# Designing a nanobody against a DUF4160 domain: sixteen trials

The surface this nanobody covers is a mixed one. One face of a helix offers small and greasy side chains with polar ones between them, and nearby loops add charged groups and a little more grease. It belongs to a DUF4160 domain-containing protein from Gemmatimonadota, a family whose name marks its function as unknown.

Target sequence: MAVWKQIIAGCEVKIHNVDHRPPHCHAVVVGRDLRIDLRTLEVLNPPPKQLPPPLLRGLAECQAELLGAWDRVKVVPSGSSPGVW

Starting nanobody: EVQLVESGGGLVQPGGSLRLSCAASGRTSGLFNAGWFRQAPGQEREFVALIIWTSGVTDYSDSAKGRFTISRDNAKNTVYLQMNSLKPEDTGVYFCAALILDGLPGYYWGQGTQVTVSS

Folding the sequences together gives this model.
Amino acid sequence: MAVWKQIIAGCEVKIHNVDHRPPHCHAVVVGRDLRIDLRTLEVLNPPPKQLPPPLLRGLAECQAELLGAWDRVKVVPSGSSPGVW
Amino acid sequence: EVQLVESGGGLVQPGGSLRLSCAASGRTSGLFNAGWFRQAPGQEREFVALIIWTSGVTDYSDSAKGRFTISRDNAKNTVYLQMNSLKPEDTGVYFCAALILDGLPGYYWGQGTQVTVSS
């Protein structure tokens, strides 16, 4: 399930409705599922950190919308804090 | 191609304030966003604040919300971080970062400025 989903530079990009910090989206690029930091637009995993330039430009152009969509995500702890509720 | 120069760091007592500046020079026409990150000794660099240059939309880490304010001056290609109610855990090297989308696209980083909060 996703709070946000679009095709950008030929890649499906989505933000999951339940996920953990940092704010990120998922994109499938040539069969690889990338986790992309919404604040830096760098790949969190898998390496390499750099996005293909067309995807980087497309994400940057809607970055405000992506950050806004992250506010609708149910954020869960990444295994360190039971106090999220 | 793009150079980022931070200033404004220093020693301050708990509860005090500092204002950091980051001036961008060189090929700045593709400047898309700018932000601040910090790194304490023995820790990974962490996000503090971000501003999207074109829209002015801001985002903050949980630790920065309510205490820090990021802003920009378009004419000077300068981003600022106003830090209020400083705590010892805010101590670290503060780095400016900017995303450039034209020419050689990517994130560019400054040299860092030291912020020390201690009694």

On the target, the helix contributes Leu56, Arg57, Ala60, Gln63, Ala64 and Leu67, while the loops contribute Arg21, Arg39, Thr40, Leu41, Glu42 and Gln50. The structures and the outcomes below are all computed; nobody has measured binding here. The starting design has no binding pose that can be trusted, so its contacts are unknown. Each trial mutates the best design so far.

## Trial 1: proline 105 to glycine

This mutation, in the binder's third binding loop (CDR3), is expected to hurt. Neither version has a reliable pose, so no contact can explain the result. Glycine lacks a side chain and makes a loop more flexible, which may be unwelcome here. Proline stays.

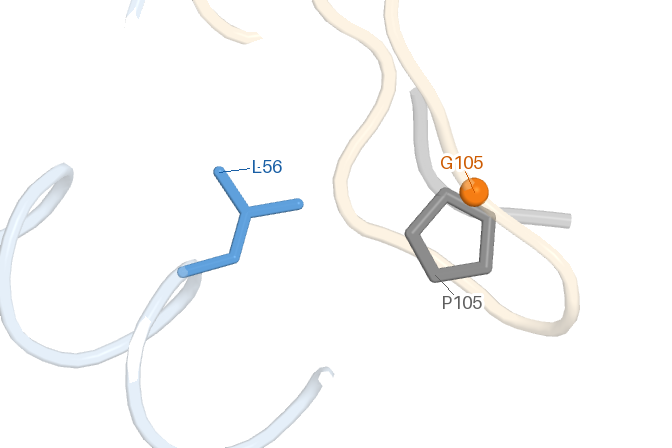
Binder proline 105 to glycine, with target Leu56; the old side chain is gray, the new one orange and the target blue. Each close-up shows one of several predicted models, with close polar atoms joined by dashes; the text counts only contacts that most of the models share.

## Trial 2: serine 55 to glutamate and tyrosine 107 to serine

Together, these mutations in CDR2 and CDR3 are predicted to weaken binding, and neither is kept. The pose remains uncertain before and after. One mutation adds a negative charge and the other removes an aromatic ring, but the trial cannot say which matters.

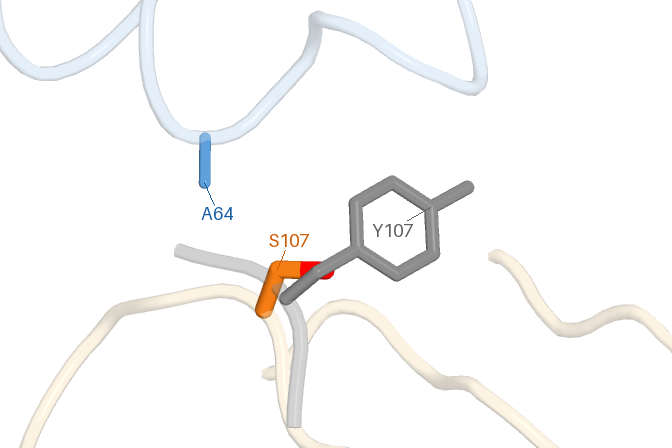
Binder tyrosine 107 to serine, near target Ala64, with the old binder laid onto the new pose.

## Trial 3: serine 55 to tyrosine

Predicted affinity hardly moves, and serine is retained. In the new model, the tyrosine side chain in CDR2 hydrogen-bonds to the backbone of the target's Glu61. No trustworthy contact is known for the original serine. The extra bond may simply be worth little overall.

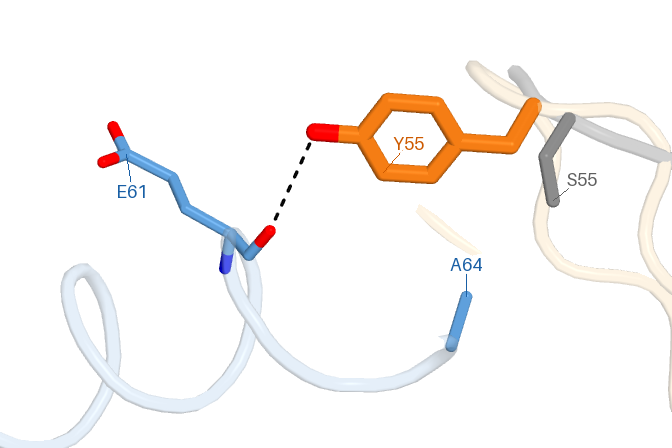
Binder serine 55 to tyrosine, with target Glu61 and Ala64.

## Trial 4: leucine 101 to tryptophan

The tryptophan variant scores below the best design so far, so leucine 101 remains in CDR3. With no dependable pose for either version, the contacts offer no explanation. Tryptophan is much larger than leucine, and its bulk may be hard to accommodate.

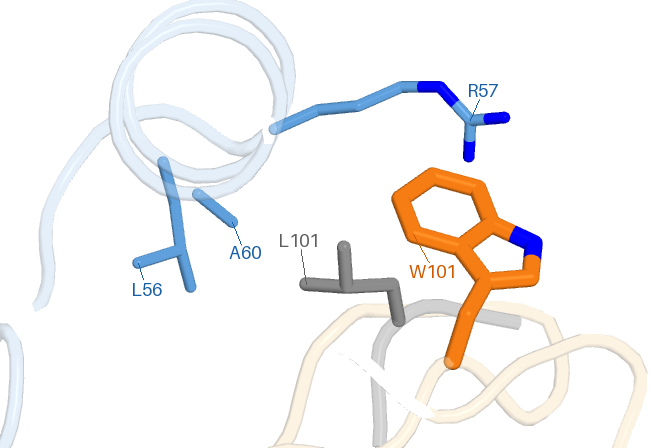
Binder leucine 101 to tryptophan, with target Leu56, Arg57 and Ala60.

## Trial 5: serine 55 to lysine

This mutation is expected to make almost no difference, and it is not carried forward. Serine's contacts are unknown, and the long, positively charged lysine finds no lasting partner on the target. That would fit a CDR2 position with little influence on binding.

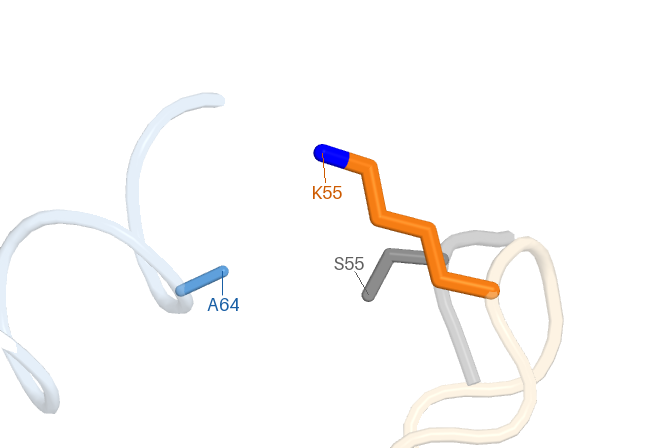
Binder serine 55 to lysine, with target Ala64.

## Trial 6: tyrosine 107 to leucine

The modelled interaction gets much stronger, and leucine 107 joins the best design so far. Tyrosine had no reliable pose; leucine, in CDR3, is now seen resting against the target's Thr40 and Glu42. A compact, non-polar side chain may suit this spot better than a large ring with a hydroxyl.

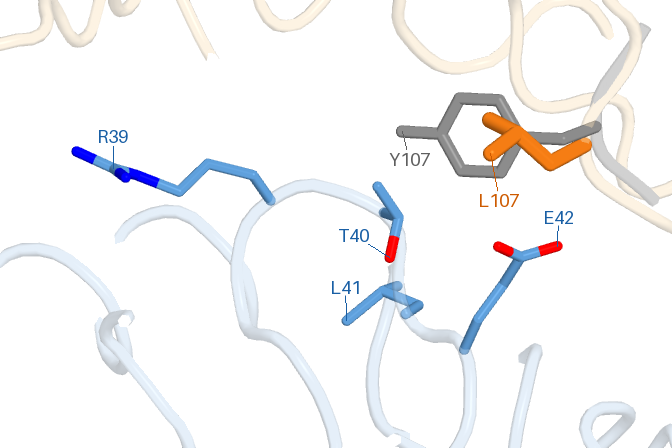
Binder tyrosine 107 to leucine, with target Arg39, Thr40, Leu41 and Glu42.

## Trial 7: phenylalanine 32 to tyrosine and leucine 99 to glutamine

This pair is predicted to weaken binding severely, and both mutations are dropped. Beforehand, phenylalanine 32 in CDR1 sits against the target's Ala60, and leucine 99 in CDR3 against its Leu56. Afterwards the pose is no longer reliable. Polar glutamine is a poor match for greasy Leu56, which may contribute, but the two effects cannot be separated.

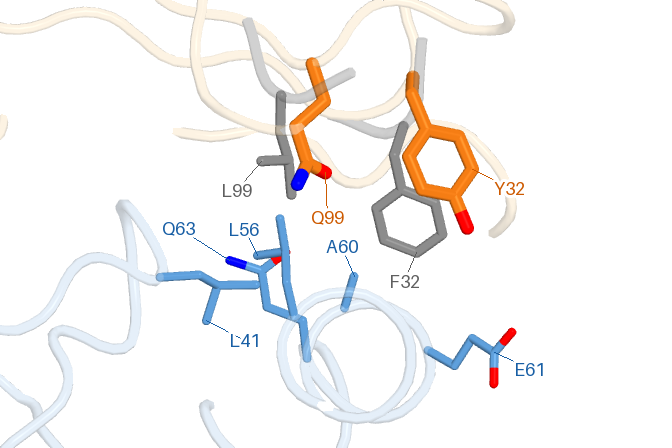
Binder phenylalanine 32 to tyrosine and leucine 99 to glutamine, with target Leu41, Leu56, Ala60, Glu61 and Gln63; the variant is laid onto the earlier design's pose.

## Trial 8: isoleucine 52 to valine

Predicted affinity falls a long way, and isoleucine stays. In CDR2, isoleucine 52 nestles against the target's Gln63 and Ala64; valine manages only a faint touch on Ala60. A salt bridge between the binder's Asp62 and the target's Arg21 also disappears. Valine is slightly smaller, so it may fill the space less well.

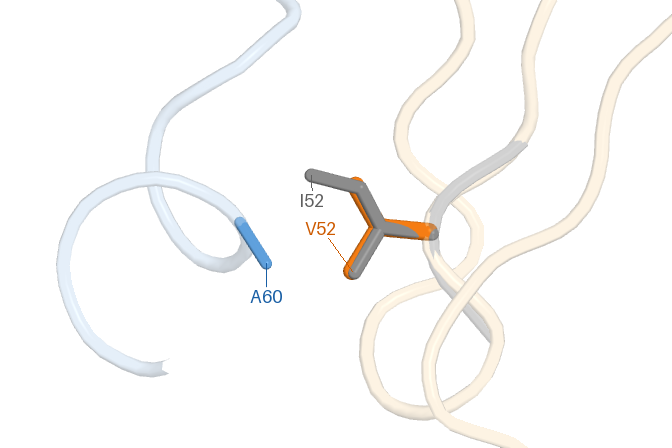
Binder isoleucine 52 to valine, near target Ala60, with the old binder laid onto the new pose.

## Trial 9: valine 57 to phenylalanine

The phenylalanine variant scores below the best design so far and is set aside. This CDR2 side chain keeps its contact with the target's Ala64 and adds Leu67. Elsewhere, binder Asn33 gains a hydrogen bond to the backbone of Ala60, and binder Leu50 reaches Leu67. Yet binder Asp59 and Asp62 lose their salt bridges to Arg39 and Arg21, and binder Leu101 loses Leu56. The larger ring may cost more than it brings.

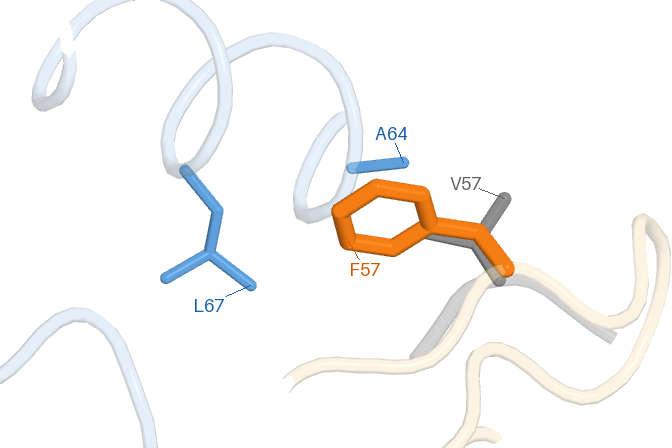
Binder valine 57 to phenylalanine, with target Ala64 and Leu67.

## Trial 10: leucine 101 to proline

This mutation is expected to hurt badly, and leucine is kept. Leucine 101 packs against the target's Leu56, Arg57 and Ala60, while its backbone hydrogen-bonds to Arg57. With proline, no trustworthy pose remains. Proline's ring restricts the backbone, which may disrupt a residue that binds through both backbone and side chain.

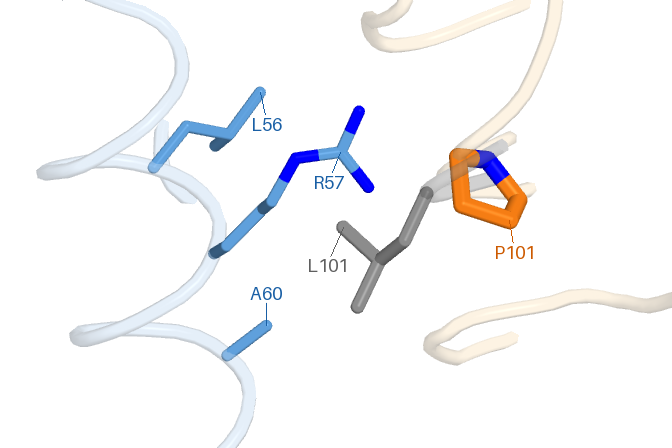
Binder leucine 101 to proline, with target Leu56, Arg57 and Ala60.

## Trial 11: leucine 99 to methionine

The modelled interaction gets weaker, and leucine 99 holds its place. The CDR3 contact moves from the target's Leu56 to its Leu41. Both side chains are non-polar, so greasiness alone is not enough; methionine's longer, more flexible chain may fit less neatly.

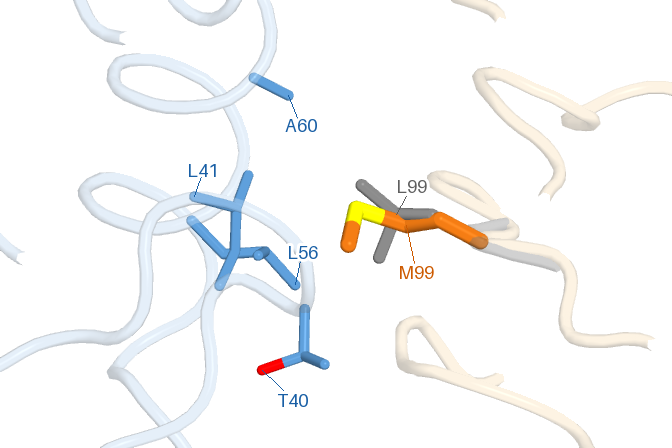
Binder leucine 99 to methionine, with target Thr40, Leu41, Leu56 and Ala60.

## Trial 12: glycine 106 to leucine

A large drop in predicted affinity follows, so glycine 106 stays in CDR3. Glycine only brushes the target's Leu56, and the new leucine only brushes Gln50. Neighbouring binder proline 105 gains contact with Leu56, but the salt bridge from binder Asp62 to Arg21 is lost. The added bulk may unsettle the loop.

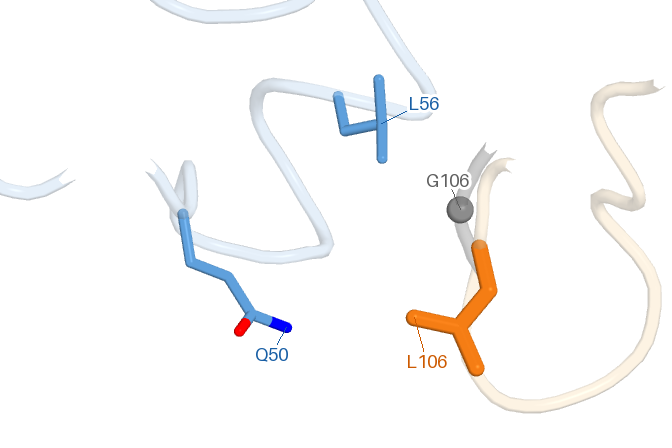
Binder glycine 106 to leucine, with target Gln50 and Leu56.

## Trial 13: asparagine 33 to serine and isoleucine 100 to valine

Together these mutations are predicted to strengthen binding, and both are carried forward. In CDR1, asparagine's hydrogen bond to the target's Gln63 gives way to a light touch from the shorter serine. Residue 100, in CDR3, has no steady contact in either form. Binder Leu50 now meets Leu67, which may help, but the contacts do not settle which mutation deserves credit.

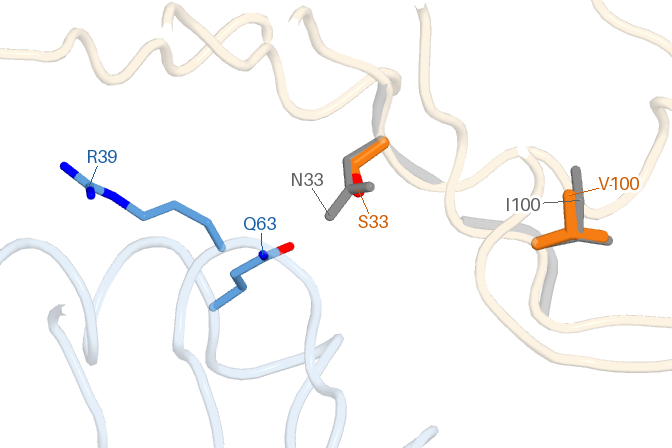
Binder asparagine 33 to serine and isoleucine 100 to valine, with target Arg39 and Gln63.

## Trial 14: leucine 101 to isoleucine

This mutation is expected to be roughly neutral, and leucine remains. Leucine 101 packs on the target's Leu56 and Ala60, with a backbone hydrogen bond to Arg57; isoleucine only grazes Arg57 and Ala60. Binder proline 105 gains contact with the target's Pro53, which may offset the loss.

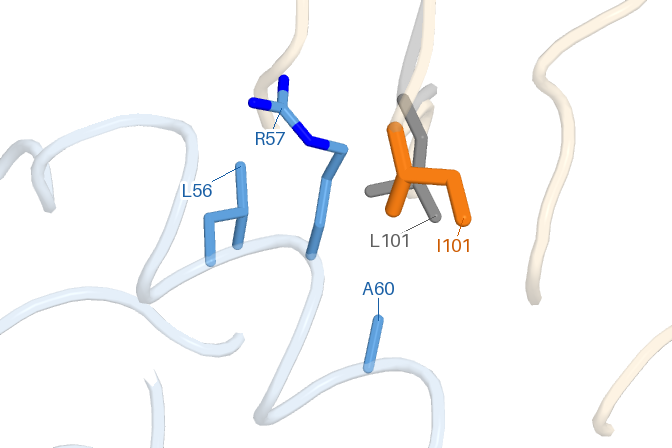
Binder leucine 101 to isoleucine, with target Leu56, Arg57 and Ala60.

## Trial 15: isoleucine 52 to valine

Tested again, now alongside serine 33 and valine 100, this mutation is predicted to weaken binding and is not adopted. Isoleucine packs on the target's Gln63 and Ala64, whereas valine just grazes Gln63. The smaller side chain again appears to leave contact unmade.

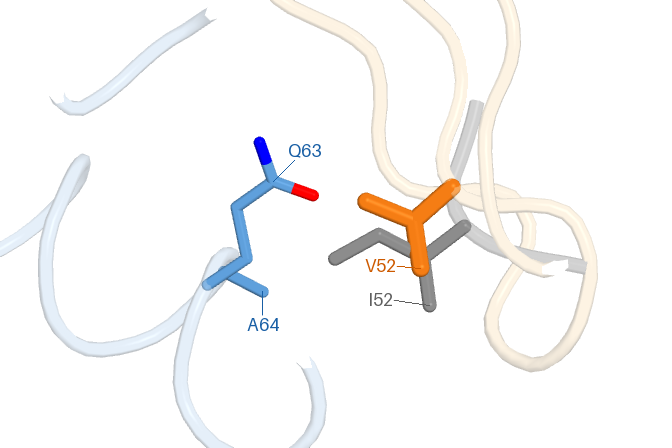
Binder isoleucine 52 to valine, with target Gln63 and Ala64.

## Trial 16: phenylalanine 32 to alanine

Alanine 32 scores above the best design so far and is carried forward. In CDR1, phenylalanine's packing on the target's Ala60 shrinks to a light touch, and binder Leu50 loses Leu67. These contacts do not explain the gain; perhaps the large ring was a poor fit.

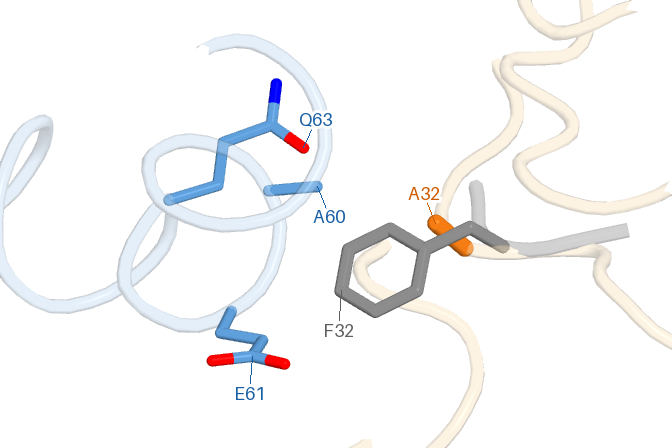
Binder phenylalanine 32 to alanine, with target Ala60, Glu61 and Gln63.

## The final design

The overall best design carries leucine 107, serine 33, valine 100 and alanine 32. It is predicted to bind far better than the starting design, through an interface modelled with confidence.

Final nanobody: EVQLVESGGGLVQPGGSLRLSCAASGRTSGLASAGWFRQAPGQEREFVALIIWTSGVTDYSDSAKGRFTISRDNAKNTVYLQMNSLKPEDTGVYFCAALVLDGLPGLYWGQGTQVTVSS

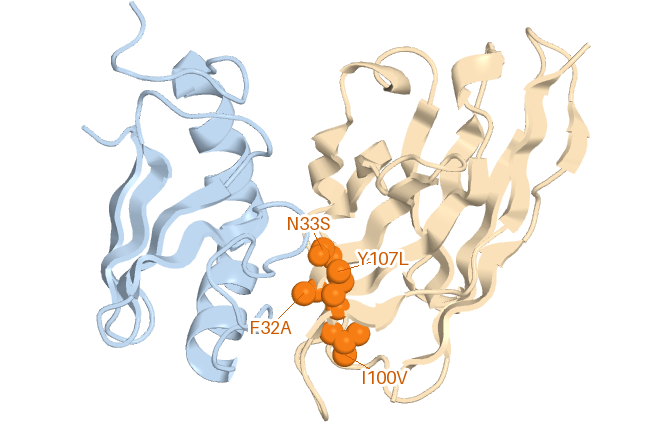
The whole final complex, with the target pale blue, the binder pale orange and the side chains that differ from the start shown as orange spheres.

## What this target wants from a binder

The predictions favor a fitted, non-polar core. In CDR3, leucine 99 covers the target's Leu41 and Leu56, leucine 101 covers Leu56, Arg57 and Ala60, and leucine 107 covers Thr40 and Glu42. Methionine is predicted to be worse at 99; at 101, isoleucine is about as good as leucine, while tryptophan and proline are worse. At 107, leucine is strongly preferred to tyrosine.

In CDR2, isoleucine 52 sits on Gln63 and Ala64, and valine falls short there in both trials. Valine 57 meets Ala64 and is favored over phenylalanine. Around this core, the binder's Asp59 forms a salt bridge with Arg39, which calls for a negative partner, although no trial mutates Asp59 itself.

In CDR1, small side chains look best: alanine 32 is favored over phenylalanine, and serine 33, which hydrogen-bonds to Gln63 in the final model, arrived in a helpful pair with valine 100. Position 55 tolerates serine, tyrosine or lysine; glutamate was tried only beside another mutation, so its own effect is unknown.

The predictions advise against bulk at glycine 106, against replacing proline 105 with glycine, and, more tentatively, against a polar side chain at 99, since glutamine was tested only in a pair. A new contact is not enough by itself: phenylalanine 57 gained one and still scored lower.